# Fitting antibody loops to ribosomal protein uS9

How does an antibody hold a surface where a few hydrophobic side chains lie among charges, amides and exposed backbone? It must cover the greasy spots while compensating each polar group for the water it displaces. That is the problem posed by a helix and its neighboring loops on small ribosomal subunit protein uS9 from Mesomycoplasma hyopneumoniae.

Target sequence: MNQPELSYYGTGRRKSSVARVTLKHGNGQFKINNRVAKEYLKSDILIKDALQPLSITNTVSEFNIRVNAHGGGISGQAGAIRLGIARALLKVSADYRPGLKVAGMLTRDARAKERKKFGLRKARRARQFSKR

Starting antibody Fv: VH: QVQLVQSGAEVKKPGASVKVSCKGSGYDFGFYPIHWVRQAPGQRLEWIGEIAPKSGITKYNQKFKGRVTLTVDISASTAYMELSSLRSEDTAVYYCARKLLPDLVLKESEIWGQGTLVTVSS VL: DVVMTQSPLSLPVTPGEPASISCRSSQSLLSSNGINYLNWYLQKPGQSPQLLIYGVSNRASGVPDRFSGSGSGTDFTLKISRVEAEDVGVYYCMQKSRYSATFGQGTKVEIK

The two are predicted to dock like this:
């Protein structure tokens, strides 16, 4: 049946990198900041890292991926993209959550996020036990 | 050298089960889905199903209605296809294949195993 | 279930001449989301299948440019501009959806 093309959005963060991901049904096109992902990331390792959520859900060839990314380096952006894709996939189907969660695709780096939130090295010294 | 190597030929009686292995080497085994396809003598290729190795998420041809189970042992880089309640029409060569991801510019090819003949006869 | 129908089923060829194989699907392969996954495979005598064309018209790595694919919806064509002796074997079209994949009957290409 013909329906309006649906977009599925997810935002990911890794260290100082932010990636806003849009998934649409398609044939596996992957673009970052209007460039082909291979030209942007330059590394097959980083491309595969970013695509892990789609590999886990067996959906790599089912979506076109568009990303607006900024901040940090290419490695951090690849991690942010990975999280953004995982979050966008949850909008496609909640059934993907167990596989993505077990594989750790839905977790931000809490330490990097926490340090940025406080801005300094006053790196909080709370003992691990007290964080329970 | 990327390759998929399958277990050897098997002869089974109707009602039995068979488990075919497919060992991958030379690539990141966990990243790519493994497809299973069979070909009865003189017949067309027939898709059985596929499995995403890291999650174990499977897709099956409904024709097999719960007779097929696809599994993976990531640490051994090996996929398995088990087909139960065998019938004579299940006599075929069974292939595993690594899915091609061409639209991602990864410059990789689709790889097929050598095939495993399963003969089901009384 | 999507049925894939090839013609001809047998195609004797003379080396150097063109060849054409038709594949027709029982349902349109152009989904509401624009996905149109139609592949072509070659199975040479005694070998496993090998991918020639993916996504209707894209040649797989290492496939000579004498192979081309075209079509949309329900009608698809594989063409070999100049057949070579190494091109003998059985050619299959295949559709792939989210939930299933089906192959055509095969077209046996052989030297006459």
């Amino acid at each position: 049946m013909n329906q309006p093309e649906l977009s599925y959005y997810g935002t990911g963060r890794r260290k100082s990198s932010v990636a806003r991901v849009t998934l649409k049904h398609g044939n596996g096109q992957f673009k970052i900041n209007n460039r082909v992902a291979k030209e942007y990331l330059k590394s097959d390792i980083l491309i595969k890292d970013a695509l892990q959520p789609l590999s886990i859900t067996n959906t790599v060839s089912e979506f076109n991926i568009r990303v607006n990314a900024h901040g940090g380096g290419i490695s951090g952006q690849a991690g942010a993209i990975r999280l953004g894709i995982a979050r966008a996939l949850l909008k496609v189907s909640a059934d993907y959550r167990p596989g993505l969660k077990v594989a750790g695709m839905l977790t931000r780096d809490a330490r990097a996020k926490e340090r940025k939130k406080f801005g300094l090295r006053k790196a909080r010294r709370a003992r691990q036990f007290s964080k329970r | 050298q990327v390759q998929l190597v399958q277990s050897g030929a098997e002869v089974k009686k109707p009602g039995a089960s068979v488990k075919v292995s497919c060992k991958g080497s030379g690539y990141d085994f966990g990243f790519y889905p493994i497809h299973w396809v069979r070909q009865a003598p003189g017949q067309r290729l027939e898709w059985i199903g596929e499995i995403a190795p890291k999650s174990g998420i499977t897709k099956y041809n409904q024709k097999f209605k719960g007779r097929v189970t696809l599994t993976v042992d990531i640490s051994a880089s090996t996929a398995y296809m088990e087909l139960s309640s065998l019938r004579s029409e299940d006599t075929a060569v069974y292939y595993c294949a690594r899915k091609l991801l061409p639209d991602l510019v990864l410059k990789e090819s689709e790889i097929w195993g050598q095939g495993t003949l399963v003969t089901v006869s009384s | 279930d999507v049925v894939m129908t090839q013609s001809p089923l047998s195609l004797p060829v003379t080396p150097g001449e063109p060849a054409s194989i038709s594949c027709r699907s029982s349902q349109s392969l152009l989904s509401s989301n624009g996905i149109n996954y139609l592949n072509w495979y070659l199975q040479k005598p005694g070998q496993s299948p090998q991918l020639l064309i993916y996504g209707v018209s894209n040649r797989a790595s290492g496939v000579p440019d004498r192979f081309s694919g075209s079509g949309s919806g329900t009608d698809f064509t594989l063409k070999i501009s100049r057949v070579e002796a190494e091109d003998v074997g059985v050619y299959y079209c295949m559709q792939k959806s989210r939930y299933s994949a089906t192959f055509g009957q095969g077209t046996k290409v052989e030297i006459k």

All structures and binding changes described here are computed predictions, not experimental observations. Antibody residues carry HC or LC for the heavy or light chain, and unprefixed residues belong to the target. Numbering runs sequentially along each chain. Each variant is built from the reference, the best design so far, and compared with it.

## The helix face and its flanking loops

Problem: After HC Phe31→Ala/HC Ala52→Ile/HC Asp103→Ser, does predicted binding go down?

Solution: Yes, it falls sharply. In the starting design, HC Phe31 in CDR-H1 lies against Lys48, Leu51 and Ser55 of the helix, HC Ala52 in CDR-H2 meets Asn58, and HC Asp103 in CDR-H3 meets Gly28. The variant cannot be placed reliably on the target. Losing the ring or crowding Asn58 could be responsible, but the effects cannot be separated.

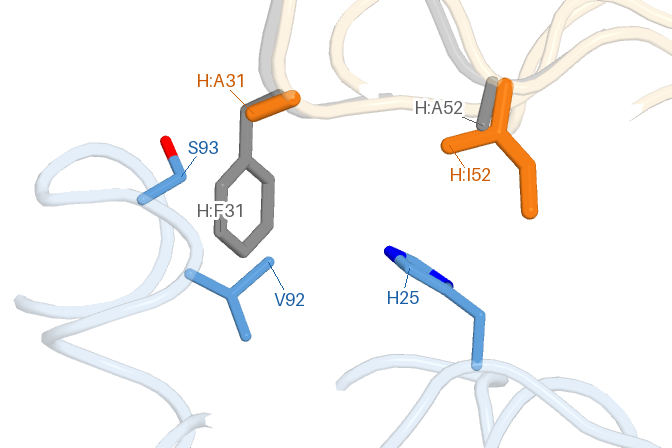
HC Phe31→Ala/HC Ala52→Ile with the old binder overlaid on the new pose: old side chains are gray, new ones orange, and target His25, Val92 and Ser93 blue. Only one of the repeated predictions is pictured each time, with dashes for its possible hydrogen bonds; only those that persist from model to model count as bonds in the text.

Problem: The claim is that HC Leu104→Tyr/LC Tyr37→Arg makes a better predicted binder than the reference. Agree or disagree?

Solution: Agree, and it becomes the reference. In CDR-H3, HC Leu104 contacts only Leu51, whereas tyrosine also reaches Gly28, Gln29, Phe30 and Val60 and hydrogen-bonds to the Val60 backbone. In CDR-L1, LC Arg37 bonds to the Ser61 backbone, giving up the old ring's contacts with Gly26 and Asn27. Broader coverage may explain the gain, though either mutation could contribute.

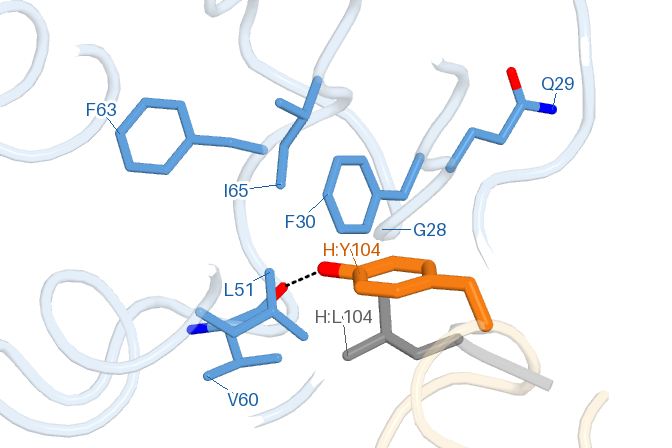
HC Leu104→Tyr among target Gly28, Gln29, Phe30, Leu51 and Val60.

Problem: Is HC Phe31→Tyr/HC Pro33→Tyr/LC Ile35→Ser expected to bind worse than the reference?

Solution: Yes, far worse. In the reference, HC Phe31 sits on the helix, its CDR-H1 neighbor HC Pro33 grazes Asn58, and LC Ile35 in CDR-L1 rests on Asn27. The variant adds bulk to one loop and trims the other, but yields no dependable pose from which to read the cause.

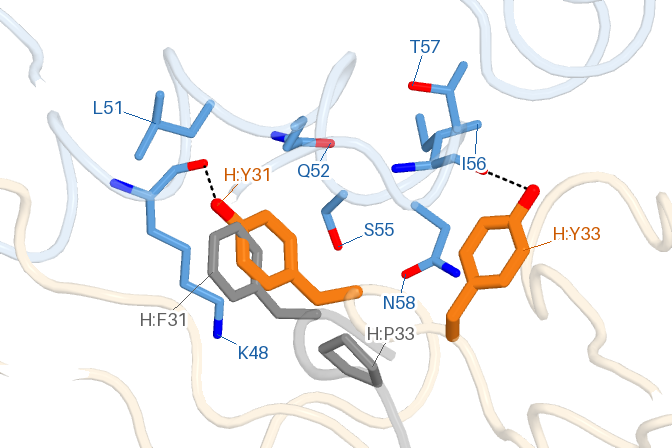
HC Phe31→Tyr/HC Pro33→Tyr beside target Lys48, Leu51, Ser55 and Asn58.

Problem: Does modelled binding drop after HC Lys59→Ile/HC Tyr104→Leu?

Solution: Yes, steeply, and the placement becomes uncertain. HC Lys59 in CDR-H2 bonds to the Asn58 backbone and forms a salt bridge with Glu62, which an isoleucine side chain cannot do. The broad contacts of HC Tyr104 are also at stake. Since the starting design docks with leucine there, suspicion leans toward HC Ile59.

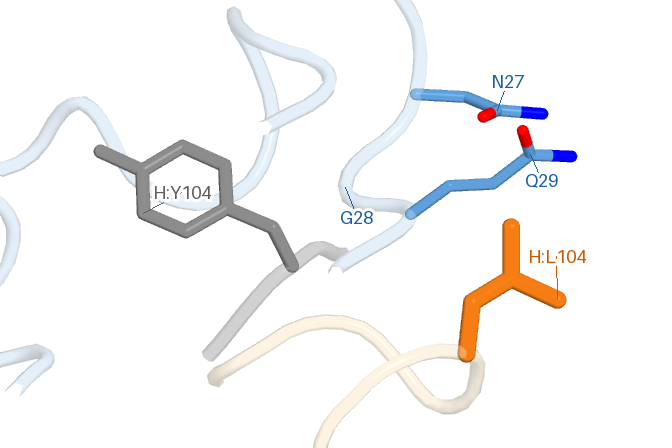
HC Tyr104→Leu near target Asn27, Gly28 and Gln29, with the old binder overlaid on the new pose.

Problem: The claim is that HC Phe31→Thr/HC Pro33→Thr/LC Arg98→Ser improves predicted binding. Agree or disagree?

Solution: Disagree; it is predicted to bind far worse. The variant removes both the ring on the helix and the CDR-L3 arginine lying against Glu62. Short polar replacements plausibly cannot span those gaps, although no trustworthy complex emerges to confirm this.

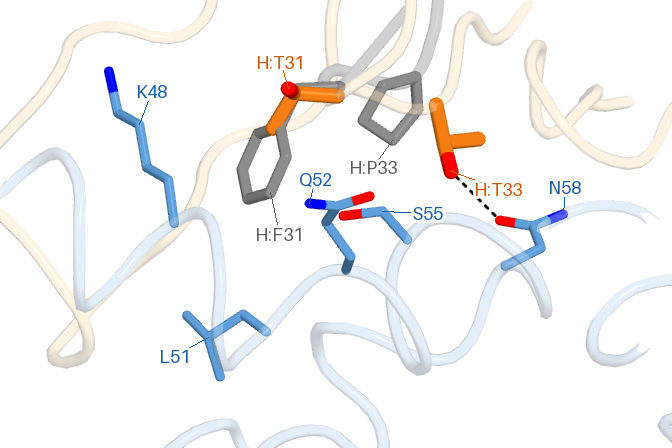
HC Phe31→Thr/HC Pro33→Thr facing target Lys48, Leu51, Ser55 and Asn58.

Problem: Is HC Tyr104→Leu/LC Ile35→Asn/LC Arg37→Tyr a worse predicted binder than the reference?

Solution: Yes, slightly. HC Leu104 retreats to Leu51 alone, LC Tyr37 trades Ser61 for Gly26 and Asn27, and LC Asn35 keeps the isoleucine's contact with Asn27. New packing of HC Val105 against Val36 and Lys38 may cushion the lost coverage.

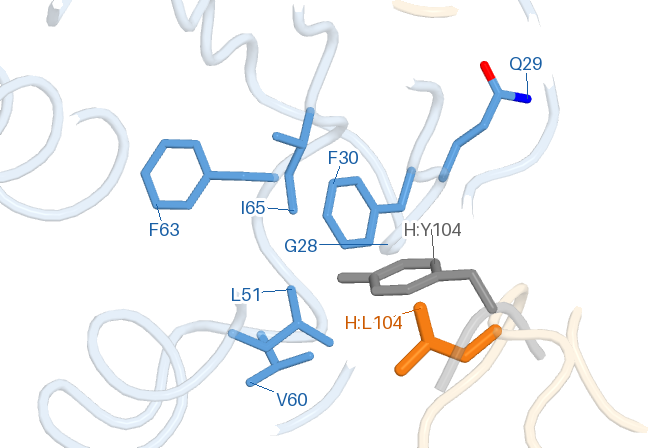
HC Tyr104→Leu with target Gly28, Phe30, Leu51 and Val60.

## Around Asn58 and Val60

Problem: After HC Glu50→Asn/HC Pro102→Met, does predicted binding go down?

Solution: No, it goes up, and both mutations enter the reference. HC Asn50 in CDR-H2 keeps the glutamate's hydrogen bond to Asn58 without its charge. In CDR-H3, proline's contacts with Gly28, Val60 and Ser61 give way to methionine's with Leu51 and Val60. HC Ile57 and HC Lys59 also gain contact with Asn58. A neutral amide is cheaper to bury, and methionine suits hydrophobic neighbors, so either could help.

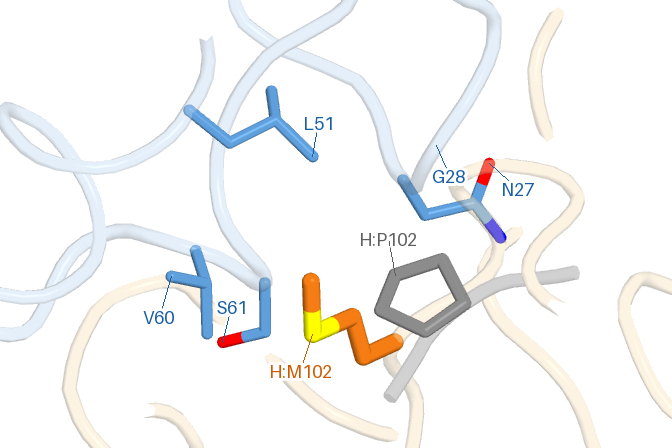
HC Pro102→Met among target Gly28, Leu51, Val60 and Ser61.

Problem: The claim is that HC Ile57→Ser/HC Leu106→Trp beats the reference in modelled binding. Agree or disagree?

Solution: Disagree; it fares far worse. In CDR-H2, HC Ser57 keeps a backbone hydrogen bond to Asn58 but loses the packing against Thr57 and Asn58. In CDR-H3, HC Trp106 rests on Lys38 instead of Asp44, Ile47 and Lys48. Its new backbone bonds to Lys38 and Asp44 apparently cannot offset the losses, which include HC Phe31 on Leu51 and the salt bridge from HC Glu108 to Lys48.

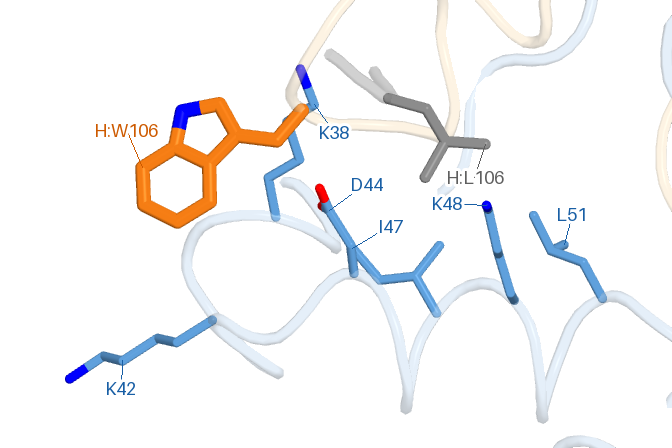
HC Leu106→Trp near target Lys38, Asp44, Ile47 and Lys48.

Problem: Is HC Ile57→Thr/LC Arg37→Asn expected to bind worse?

Solution: Yes, it is worse. HC Thr57 holds Asn58 but releases Thr57 of the target. LC Asn37 only brushes Asn27, where arginine bonds to the Gly26 and Ser61 backbones. The antibody also shifts, bringing HC Glu108 near Asp44, a pairing of negative charges that probably adds a penalty.

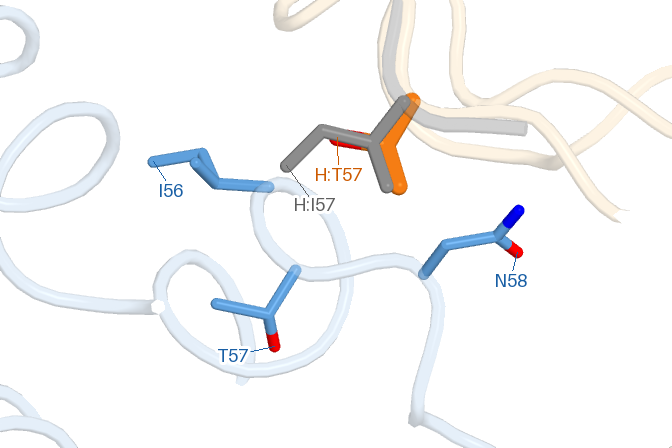
HC Ile57→Thr beside target Ile56, Thr57 and Asn58.

## The Asn27 loop and the surface beneath CDR-H1

Problem: Does predicted binding fall after HC Pro33→Ala/LC Ile35→Asn?

Solution: No, it stays about level, and the reference stands. HC Ala33 skims Asn58 just as proline does. LC Asn35 meets Asn27 more closely than isoleucine, LC Ser32 gains a bond to Glu5, and LC Asn33 switches its bond from His25 to Asn27. These polar rearrangements seem to bring little net benefit.

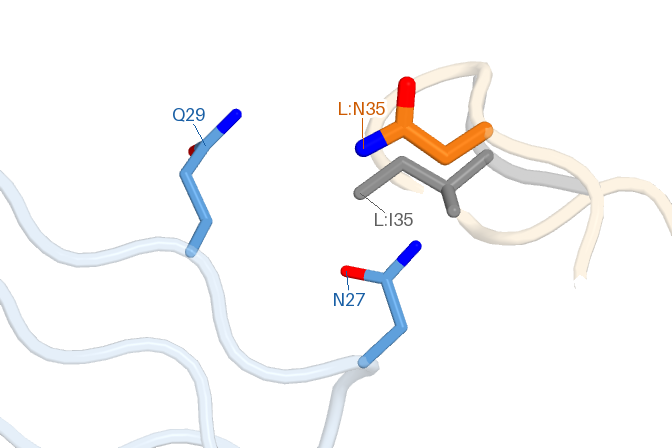
LC Ile35→Asn near target Asn27 and Gln29, with the old binder overlaid on the new pose.

Problem: The claim is that HC Pro33→Tyr/HC Tyr104→His makes a better predicted binder. Agree or disagree?

Solution: Disagree; it is about equal and is not kept. Unlike proline, HC Tyr33 lies against Ser55, Asn58 and Val60 and bonds to the backbones of Leu54, Thr59 and Val60. HC His104, however, holds only Gly28, surrendering Phe30, Val60, Phe63 and Ile65. Gains at one position may cancel losses at the other.

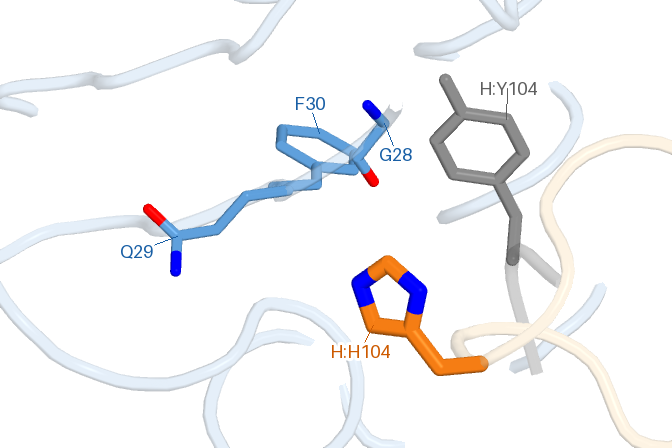
HC Tyr104→His near target Gly28, Gln29 and Phe30, with the old binder overlaid on the new pose.

Problem: Is HC Phe31→Gln/HC Lys59→Asn worse than the reference in modelled binding?

Solution: Yes, by a wide margin. Neutral amides replace both the aromatic ring on the helix and the charged partner of Glu62, and no reliable docking results. Weakening two separate footholds together is a plausible cause.

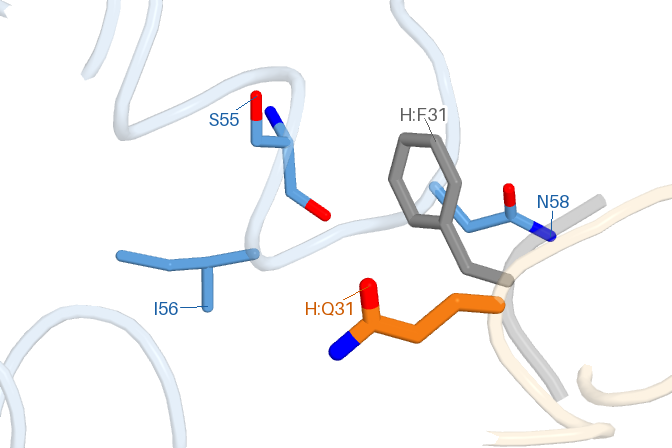
HC Phe31→Gln near target Ser55, Ile56 and Asn58, with the old binder overlaid on the new pose.

Problem: After HC Lys59→Asn/HC Tyr104→Gln, does predicted binding go down?

Solution: No, it stays roughly level, leaving the reference unchanged. The salt bridge to Glu62 and the tyrosine's packing both give way to glancing contacts. The pose shifts, setting HC Leu101 against Leu51 and Ser55, though this hardly explains so mild a result. Since HC Asn59 is tolerated here, HC Phe31→Gln looks the likelier trouble in the preceding variant.

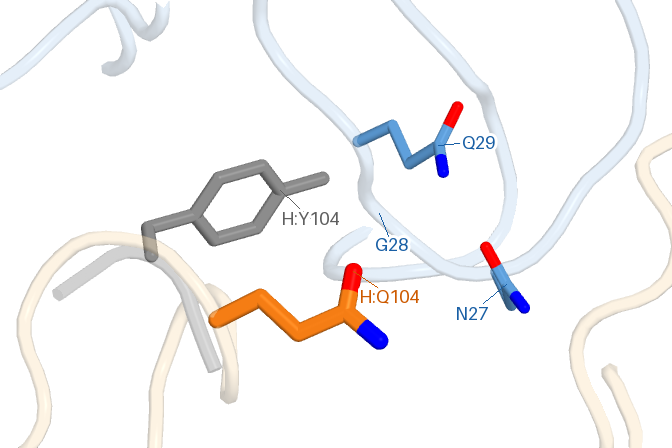
HC Tyr104→Gln near target Asn27, Gly28 and Gln29, with the old binder overlaid on the new pose.

## From Asp44 to the Leu51 patch

Problem: The claim is that HC Tyr104→Leu/HC Lys107→Pro/LC Arg37→Tyr improves predicted binding. Agree or disagree?

Solution: Agree, and this variant becomes the reference. HC Lys107 in CDR-H3 has no steady partner, whereas proline rests against Asp44 and may stiffen the loop. HC Leu104 lacks tyrosine's hydrogen bonds but covers the hydrophobic Phe30, Leu51 and Val60. LC Tyr37 exchanges backbone bonds for contact with Asn27. The same two reversions appear earlier in a slightly weaker variant, which points toward the proline, although the surrounding sequence also differs.

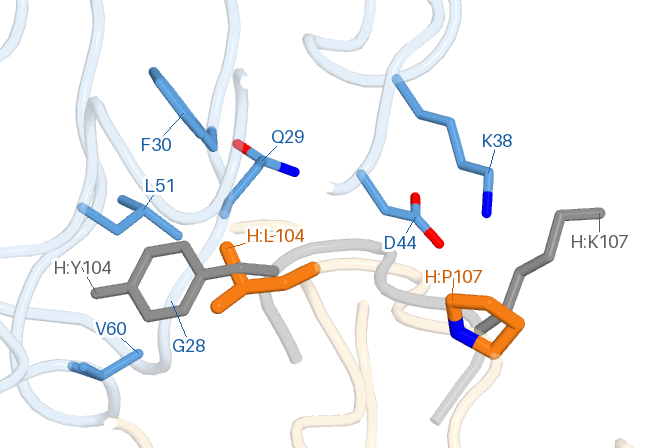
HC Tyr104→Leu/HC Lys107→Pro with target Phe30, Asp44, Leu51 and Val60.

Problem: Is HC Phe31→Tyr/HC Thr58→His/HC Lys59→Asn expected to bind worse?

Solution: Yes, much worse. HC Tyr31 bonds to the Lys48 backbone and meets Gln52, but no longer packs against Leu51 or Ser55. HC Leu104 leaves Leu51 too, although HC Leu101 moves in. In CDR-H2, HC His58 stays as marginal as threonine, and HC Asn59 loses the bonds to Asn58 and Glu62. The added hydroxyl may unseat the ring, but its effect is not isolated.

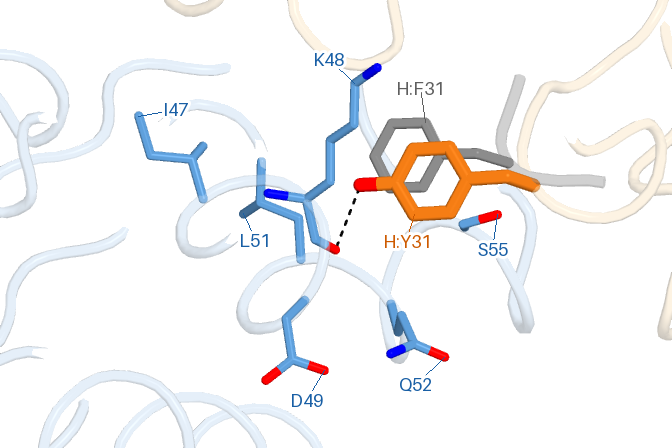
HC Phe31→Tyr against target Lys48, Leu51, Gln52 and Ser55.

Problem: Does modelled binding drop after HC Asn50→Asp/HC Leu104→Trp?

Solution: Yes, it drops. HC Asp50 keeps the bond to Asn58 but restores a negative charge. HC Trp104 retains Phe30 while leaving Leu51 and Val60 for Gln29, Val36 and Lys38, and CDR-H1 loses some packing on the helix. The indole may be too bulky for leucine's place, the charge may be costly, or both.

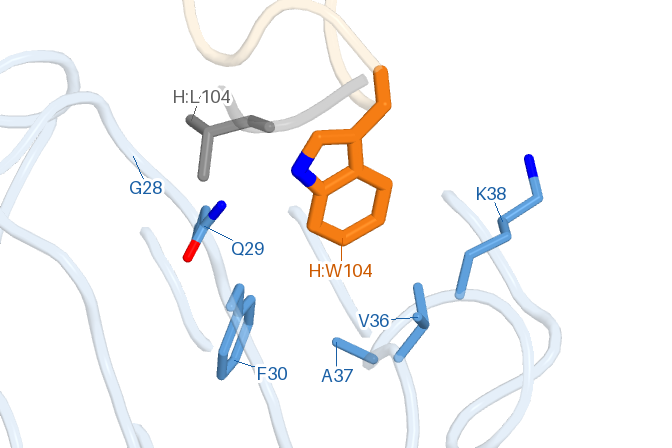
HC Leu104→Trp near target Gln29, Phe30, Val36 and Lys38, with the old binder overlaid on the new pose.

## The loop from Asn58 to Glu62

Problem: The claim is that HC Asn50→Glu/HC Ala52→Ile/HC Ile57→Met makes a better predicted binder. Agree or disagree?

Solution: Disagree; it is far worse, with no credible placement. All three reference residues contact Asn58, and each replacement is longer or bulkier. Crowding is a reasonable guess, but no new contacts are available to test it.

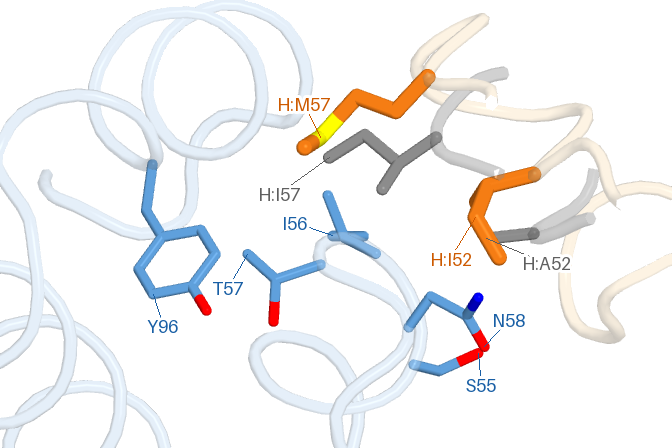
HC Ala52→Ile/HC Ile57→Met around target Ile56, Thr57 and Asn58.

Problem: Is HC Asn50→Leu/HC Pro107→Tyr/LC Arg98→Lys worse in predicted binding?

Solution: Yes, far worse. HC Leu50 cannot supply the hydrogen bond to Asn58, and HC Lys59 loses hold of that residue too. LC Lys98 still meets Glu62 but drops arginine's bond and packing with His25. HC Tyr107 leaves Asp44 and bonds to Lys48, which seems too little compensation.

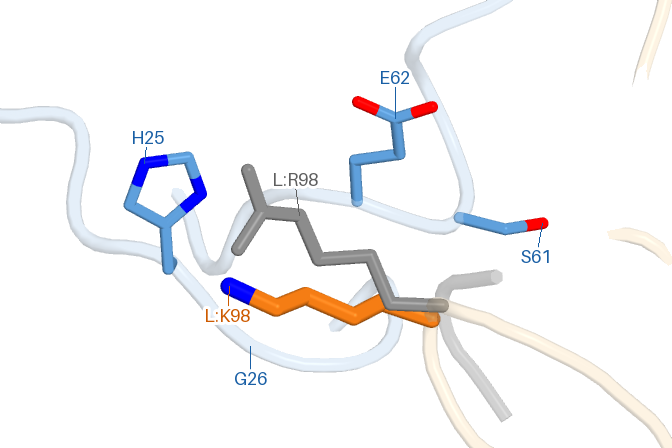
LC Arg98→Lys beside target His25, Gly26, Ser61 and Glu62.

## What the site asks of a binder

The best design overall carries HC Glu50→Asn/HC Pro102→Met/HC Lys107→Pro, with HC Leu104 and LC Tyr37 back as they began. It is predicted to bind far better than the start, and its interface is modelled with confidence.

Final sequence: VH: QVQLVQSGAEVKKPGASVKVSCKGSGYDFGFYPIHWVRQAPGQRLEWIGNIAPKSGITKYNQKFKGRVTLTVDISASTAYMELSSLRSEDTAVYYCARKLLMDLVLPESEIWGQGTLVTVSS VL: DVVMTQSPLSLPVTPGEPASISCRSSQSLLSSNGINYLNWYLQKPGQSPQLLIYGVSNRASGVPDRFSGSGSGTDFTLKISRVEAEDVGVYYCMQKSRYSATFGQGTKVEIK

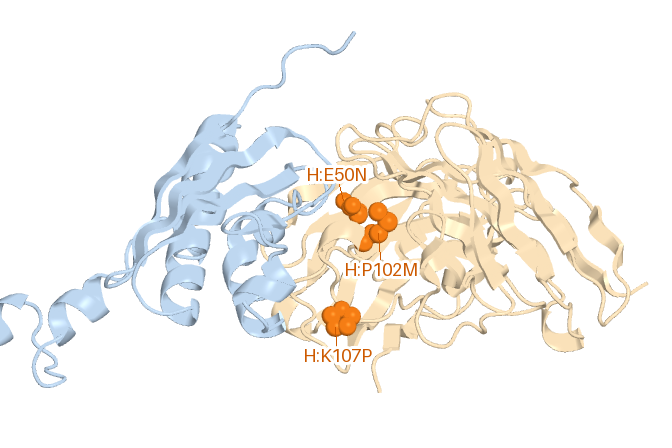
The whole final complex, with the target pale blue, the binder pale orange and side chains that differ from the start as orange spheres.

Because every variant combines mutations, preferences at single positions are inferences. On the helix, the predictions favor the plain aromatic ring of HC Phe31, with HC Tyr32 bonding to Lys48. Every variant replacing that phenylalanine fares far worse, even with tyrosine.

Around Asn58, they favor a neutral hydrogen-bonding HC Asn50, a small HC Ala52 and a branched, hydrophobic HC Ile57. Near Glu62, they favor the long, positive HC Lys59 and LC Arg98, although the lysine is dispensable in one shifted pose.

In CDR-H3, they favor hydrophobic coverage of Phe30, Leu51 and Val60 by HC Leu104, a position that also accommodates tyrosine, with HC Leu106 and HC Pro107 against Asp44. HC Met102 accompanies a gain but is not among the final design's main contacts. HC Pro33 and LC Ile35 appear more forgiving.

The predictions discourage tryptophan in place of either HC Leu104 or HC Leu106, acidic or purely hydrophobic replacements for HC Asn50, and added bulk at HC Ala52.